# Reshaping a nanobody against a VapC ribonuclease

The starting design is a 125-residue nanobody that sits against a VapC toxin family PIN domain ribonuclease from Candidatus Gribaldobacteria, mainly through its CDR3 loop. Everything said here about binding rests on assessing predicted structures, so poses and outcomes alike are computed, not measured.

Target: MEKIEKFLVDSDIIIDFLRGFQNSRDFLLGLKNKGTFFISVVSIVEIYSVKDIANSTKKQAVEDFFVAFETIVLDRELAKQAGAMRLKYQIPFADAIIAATAVSFGLTLITRNKKHFTGIDGLLIQSP

Starting nanobody: QVQLVETGGGLVQAGGSLRLSCAASGRTSSIRIMAWFRQAPGTEREFVALILKDGTTYYADSVKGRFVISRDNDKNMAYLQMNSLKSEDTAIYYCGALPYPLVNYARIARLIDYWGQGTQVTVSS

Structure prediction before any mutation:
């Protein structure tokens, strides 16, 4: 039985995919068969905040892409863990939620912005 | 690590009732969802019911109105009350758990991180 990996995909990767960046597309397609994709509701906020979403074709492409994702909500327990991350590592609000989600549930974070997450205990990162 | 142990299976006549229990141990604070599945010989494991920490429940259509899932968060227990049992309900019943707070649980079978070893339920005519 093949081991199933669990990936948390950050908004920057999805935005790159939306904008047609080949490295991000190839990277995500290469991971699709290796495990389960997760996305945080905070990343959904960020994705739907870019101007590209006004384009109906790009919006539909993003929505079709999300069909394959499991969406993690921010419940009170996870929010407390994110607050602790933000306090300990002095990182931005959204980055703290992402880091806490990845660490709490054993997900490998897929992000272009490794520097934002440097030194966070227990956080596994892969980048395109 | 989380361990799950099912109890309460047995032989019961059609139309009868049975109550299954699932005890969780280990790092139980990570459990957000508890679920029941079943598997008859020669079939795939089939979703039966799930329950969230807040008491929200979902049921497979085949058991709706006959089965009731409940949980005791303090004891880390889940229960499946099975009423009006039919021969089709004969199966090994499995308890499963997962830690994620998700928007929906349509694909829960693939996401279950921890499974019990199962308890046999046999419904005779």
């Amino acid at each position: 039985m093949e081991k199933i990996e669990k990936f948390l995909v950050d908004s920057d990767i999805i935005i790159d995919f939306l904008r047609g960046f080949q490295n991000s597309r190839d990277f995500l397609l290469g991971l699709k068969n290796k495990g389960t994709f997760f996305i945080s509701v905070v990343s959904i906020v960020e994705i739907y905040s870019v101007k590209d979403i006004a384009n109906s074709t790009k919006k539909q492409a993003v929505e079709d892409f999300f069909v394959a994702f499991e969406t993690i909500v921010l419940d009170r327990e996870l929010a407390k863990q994110a607050g602790a991350m933000r306090l300990k590592y002095q990182i931005p609000f959204a980055d703290a939620i992402i880091a806490a989600t990845a660490v709490s549930f054993g997900l490998t974070l897929i992000t272009r912005n490794k520097k934002h997450f440097t030194g966070i205990d227990g956080l596994l990162i892969q980048s395109p | 690590q989380v361990q799950l142990v099912e109890t309460g299976g047995g032989l019961v006549q059609a139309g009868g009732s049975l109550r299954l229990s699932c005890a969780a141990s280990g790092r139980t604070s990570s459990i957000r969802i508890m679920a029941w599945f079943r598997q008859a010989p020669g079939t795939e494991r089939e979703f039966v019911a799930l329950i969230l920490k807040d008491g929200t429940t979902y049921y497979a259509d085949s058991v709706k109105g006959r089965f009731v899932i409940s949980r005791d968060n303090d004891k880390n227990m889940a229960y499946l009350q099975m009423n009006s049992l039919k021969s089709e309900d004969t199966a090994i019943y499995y308890c499963g758990a997962l830690p994620y707070p998700l928007v929906n649980y349509a694909r829960i079978a693939r996401l279950i991180d921890y499974w019990g070893q199962g308890t046999q339920v046999t419904v005779s005519s």

Numbering is sequential along each chain, with no antibody scheme. Binder P101 and V103 form backbone hydrogen bonds with target V73 and T71, along the edge of a strand, while binder Y100 rests on target F38 and F105. Salt bridges surround them: binder R32 with target D75 and E77, binder K53 with target E77, binder R107 with target E70, and binder D113 with target K6.

Each candidate is compared with the parent sequence, the best design so far. All substitutions are in the binder.

## 1. L102P+L111S

Problem: CDR3 leucines L102 and L111 lie against target I72 and E70, respectively. Can proline and serine replace them?

Solution: The candidate underperforms badly in silico, with no reliable pose. Proline may distort the backbone pairing on either side of it, and serine offers little surface for packing.

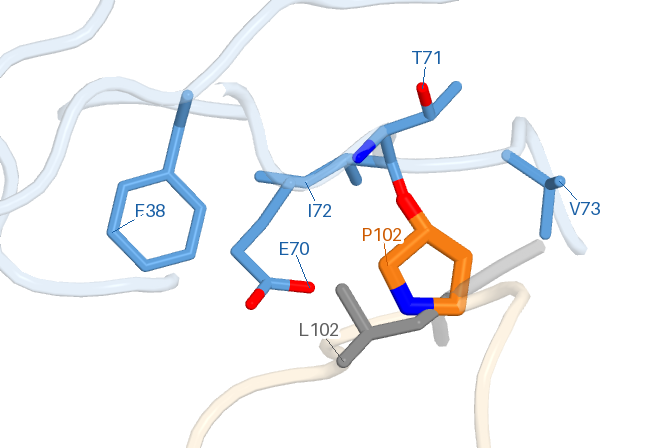
L102P near target T71, I72 and V73, with the old side chain gray, the new one orange and target residues blue. Only one of the repeated predictions is pictured each time, with dashes for its possible hydrogen bonds; the discussion ignores those that don't recur across predictions.

## 2. R27K+I33V+V103T

Problem: R27 and I33 in CDR1 make no lasting target contact, while V103 touches target T71 and V73. What do three conservative substitutions do?

Solution: Together they underperform by a wide margin, and the binder has no convincing placement. The contacts do not explain why.

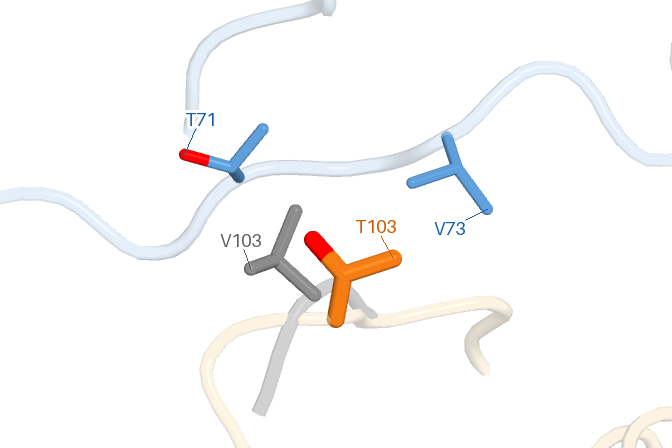
V103T beside target T71 and V73.

## 3. V103A+R107I

Problem: V103 lines the target strand, and R107 in CDR3 reaches target E70 and the backbone of target V67 and F69. Do smaller, nonpolar residues suit these sites?

Solution: This pair underperforms, leaving the pose uncertain. Isoleucine cannot supply arginine's charge or side-chain hydrogen bonds, a plausible cost.

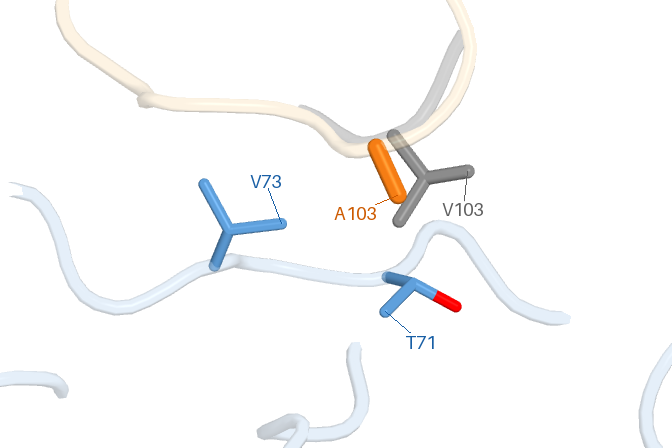
V103A beside target T71 and V73.

## 4. R32V+L102H+R110L

Problem: R32 in CDR1 contacts target D75, E77 and F105, L102 touches target I72, and R110 in CDR3 has no steady partner. What if all three change?

Solution: The result heavily underperforms the parent sequence, with no dependable pose. Valine cannot pair with the acidic patch, and histidine may fit poorly against target I72.

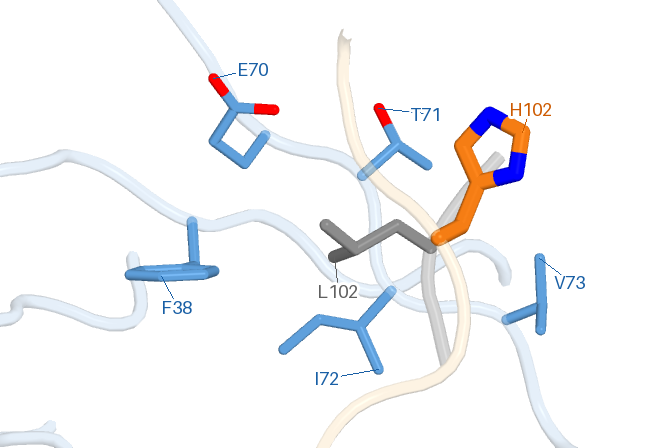
L102H overlaid on the earlier design's pose, near target T71, I72 and V73.

## 5. I33V+P101Y

Problem: I33 makes no steady contact, while P101 sits against target I72, V73, D75 and F105. How do valine and tyrosine compare?

Solution: The candidate strongly outperforms in silico and becomes the parent sequence. Y101 keeps the backbone bond to target V73 and packs against V73 and D75, while V33 stays off the target. Releasing proline's constraint may let CDR3 settle better, though neither substitution is tested alone.

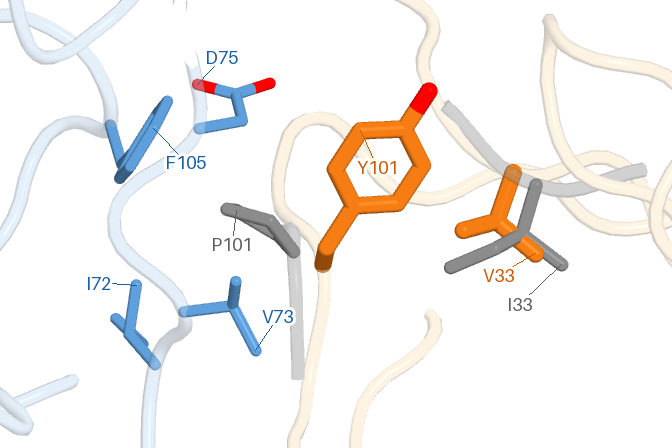
P101Y and I33V, with target I72, V73, D75 and F105.

## 6. R32K+Y101F

Problem: R32 contacts target D75, E77 and F105, and Y101 lies on target V73 and D75. Are close chemical relatives interchangeable here?

Solution: They underperform markedly. F101 keeps tyrosine's contacts, but K32 holds only target E77, and binder K53 loses its bridge to that residue. The thinner charge network is a likely cause, although the missing hydroxyl could also matter.

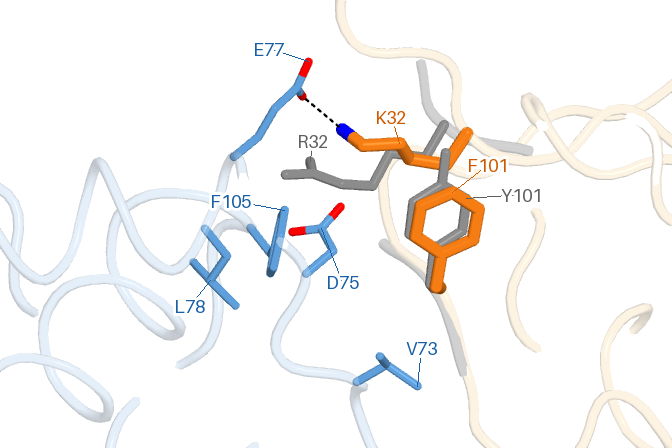
Y101F and R32K, with target V73, D75, E77 and F105.

## 7. Y100Q+D113L

Problem: Y100 covers target F38 and F105, and D113 at the end of CDR3 pairs with target K6. Can glutamine and leucine take over?

Solution: This candidate underperforms severely, and no trustworthy pose emerges. Losing both aromatic packing and a charge pair probably loosens the loop's hold.

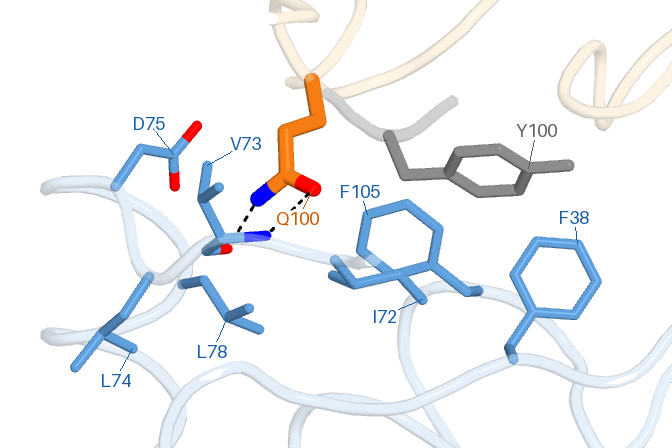
Y100Q near target F38, I72 and F105.

## 8. Y101D+L111Q+D113N

Problem: Y101 touches target V73 and D75, and D113 pairs with target K6. In this parent sequence, L111 bonds to K6 through its backbone and rests on target T36, F38 and E70. How does a polar trio fare?

Solution: It underperforms greatly, without a settled pose. D101 may repel target D75, while the other substitutions remove a hydrophobic side chain and the charge facing target K6.

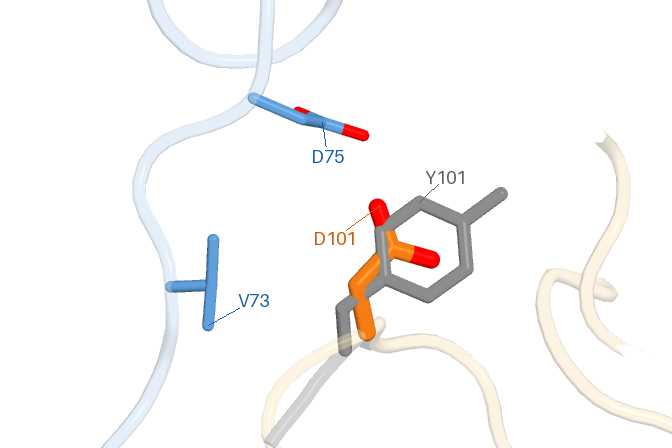
Y101D overlaid on the earlier design's pose, beside target V73 and D75.

## 9. Y100N+R107V

Problem: Y100 meets target F38 and F105, while R107 holds target E70 and the nearby backbone. Will shorter side chains serve?

Solution: The model finds no firm placement, and the pair underperforms sharply. Asparagine likely covers the aromatic patch poorly, and valine cannot form a salt bridge.

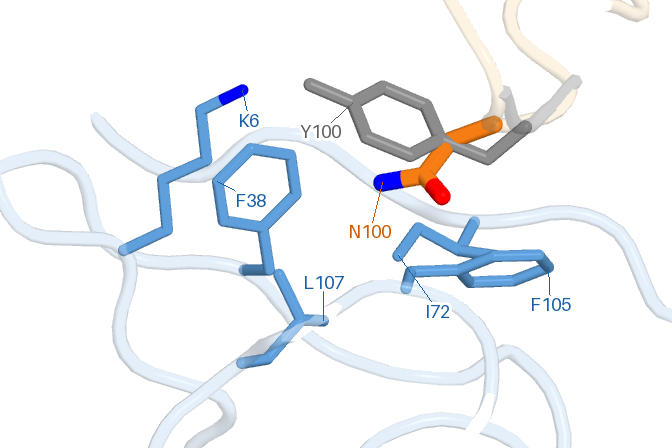
Y100N overlaid on the earlier design's pose, near target K6, F38 and F105.

## 10. Y101L+V103L+R110F

Problem: Y101 and V103 pair with target V73 and T71, while R110 has no steady contact. What do two leucines and a phenylalanine bring?

Solution: The combination underperforms. Both backbone bonds survive, L103 also reaches target V73, and F110 finds no partner. These contacts leave the decline unexplained.

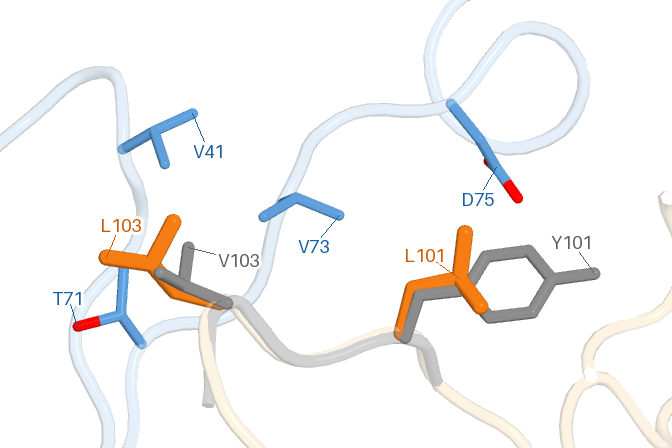
Y101L and V103L, with target T71, V73 and D75.

## 11. R107V+R110M

Problem: R107 engages target V67, F69 and E70, whereas R110 touches nothing consistently. Can both lose their charge?

Solution: The candidate underperforms by a long way and lacks a reliable pose. Every replacement of R107 has accompanied a decline, which suggests that its polar contacts anchor the loop.

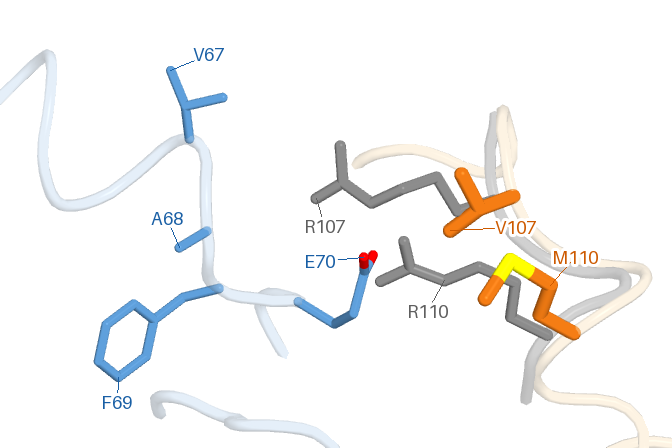
R107V and R110M, with target V67, A68, F69 and E70.

## 12. Y100I+V103Q+L111I

Problem: Y100 lies on target F38 and F105, V103 on target T71, and L111 against target K6, T36, F38 and E70. How do two isoleucines and a glutamine fit?

Solution: They underperform substantially. I100 leaves target F38 and touches I72, L78 and F105, I111 trades target T36 for F105, and Q103 keeps valine's contacts. Elsewhere, binder L98 and L102 gain packing, but R32 slips off target F105 and K53 loses target E77. The rearrangement seems to cost more than the new contacts repay.

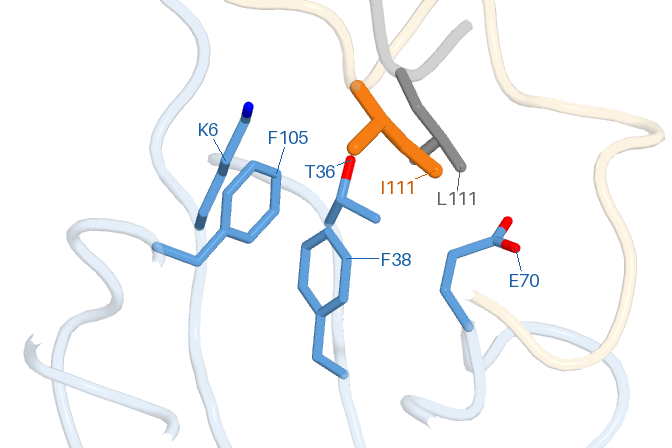
L111I with target K6, T36, F38, E70 and F105.

## 13. Y100F+L102Y

Problem: Y100 rests on target F38 and F105, and L102 on target I72. What happens when one loses a hydroxyl and the other gains a ring?

Solution: A large underperformance follows, with the pose unresolved. Tyrosine may crowd position 102, but a cost from Y100F cannot be excluded.

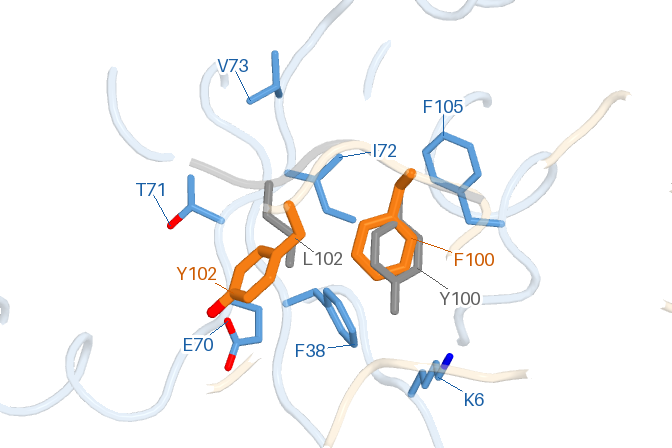
Y100F and L102Y overlaid on the earlier design's pose, near target F38, I72 and F105.

## 14. L102V+V103T+R110K

Problem: L102 touches target I72, V103 pairs with target T71, and R110 has no regular partner. Do modest changes register?

Solution: The candidate roughly matches the parent sequence, which stays in place. V102 shifts to target T71, T103 keeps valine's contacts, and K110 remains free. Compact, branched side chains appear compatible with the strand pairing here.

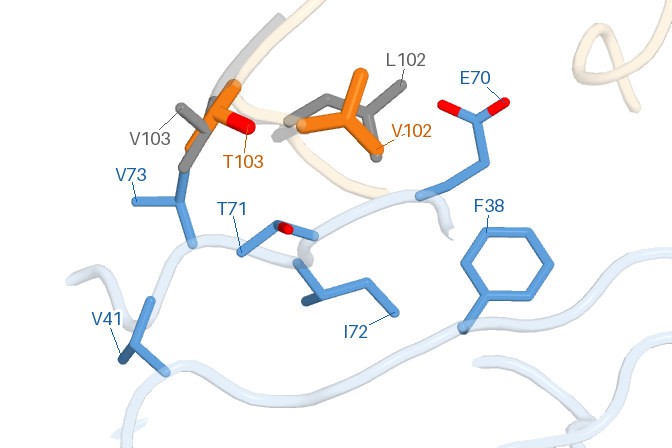
L102V and V103T, with target T71, I72 and V73.

## 15. R27K+V103T+D113E

Problem: R27 makes no steady contact, V103 pairs with target T71, and D113 bridges to target K6. What if each takes a similar side chain?

Solution: This set outperforms in silico and becomes the parent sequence. The contacts are unchanged. Glutamate's longer reach may suit target K6, but no substitution can be credited alone. R27K, I33V and V103T, costly together in candidate 2, are all tolerated alongside Y101 and E113.

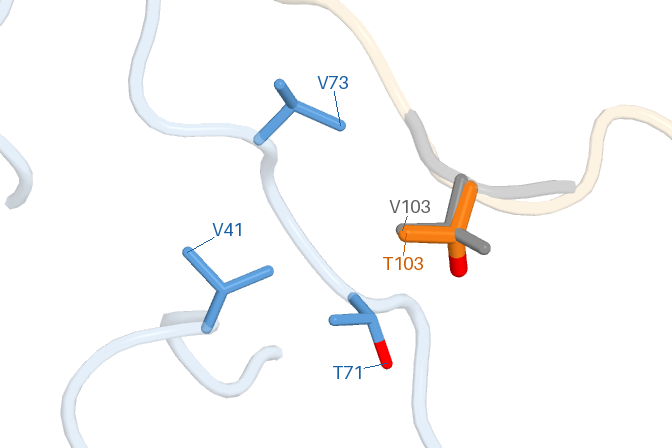
V103T with target V41, T71 and V73.

## 16. K53T+L102T

Problem: K53 in CDR2 pairs with target E77, and L102 sits on target I72. Can threonine fill both roles?

Solution: The pair underperforms considerably and yields no credible pose. Threonine removes the charge at position 53 and adds polarity at 102, and either could be responsible.

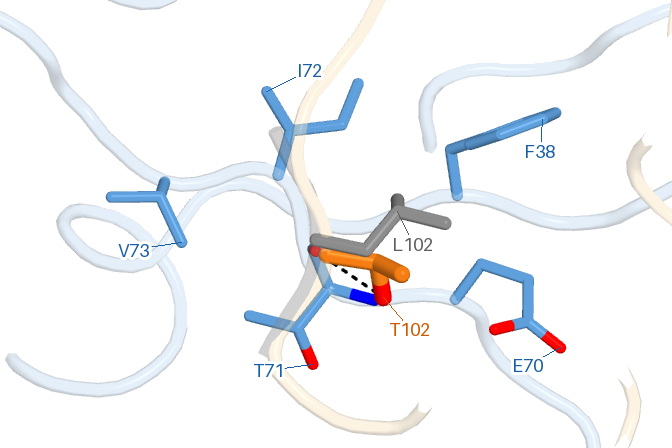
L102T near target T71, I72 and V73.

## The resulting design

The best design is candidate 15, carrying R27K+I33V+P101Y+V103T+D113E. It far outperforms the start in silico, with a moderately confident predicted interface.

Final nanobody: QVQLVETGGGLVQAGGSLRLSCAASGKTSSIRVMAWFRQAPGTEREFVALILKDGTTYYADSVKGRFVISRDNDKNMAYLQMNSLKSEDTAIYYCGALPYYLTNYARIARLIEYWGQGTQVTVSS

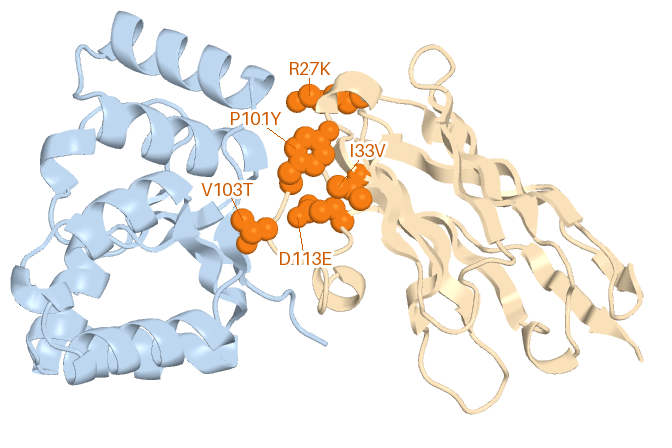
The final complex, with the target pale blue, the binder pale orange and side chains that differ from the start as orange spheres.

## What this target wants

The predictions favor a CDR3 that pairs its backbone with target T71 and V73. On the binder, that goes with tyrosine at 101, leucine or valine at 102, and valine or threonine at 103. Binder Y100 covers target F38, I72 and F105, and binder L111 rests on target E70.

Around this core, they favor complementary charges: binder R32 and K53 facing target D75 and E77, binder R107 facing target E70 and the adjacent backbone, and an acid at binder 113 facing target K6.

They disfavor neutralizing those charges, replacing Y100, or putting proline, polar or bulky aromatic residues at 102. Because the substitutions always come in groups, these preferences are inferences, and even conservative changes can depend on the rest of the sequence.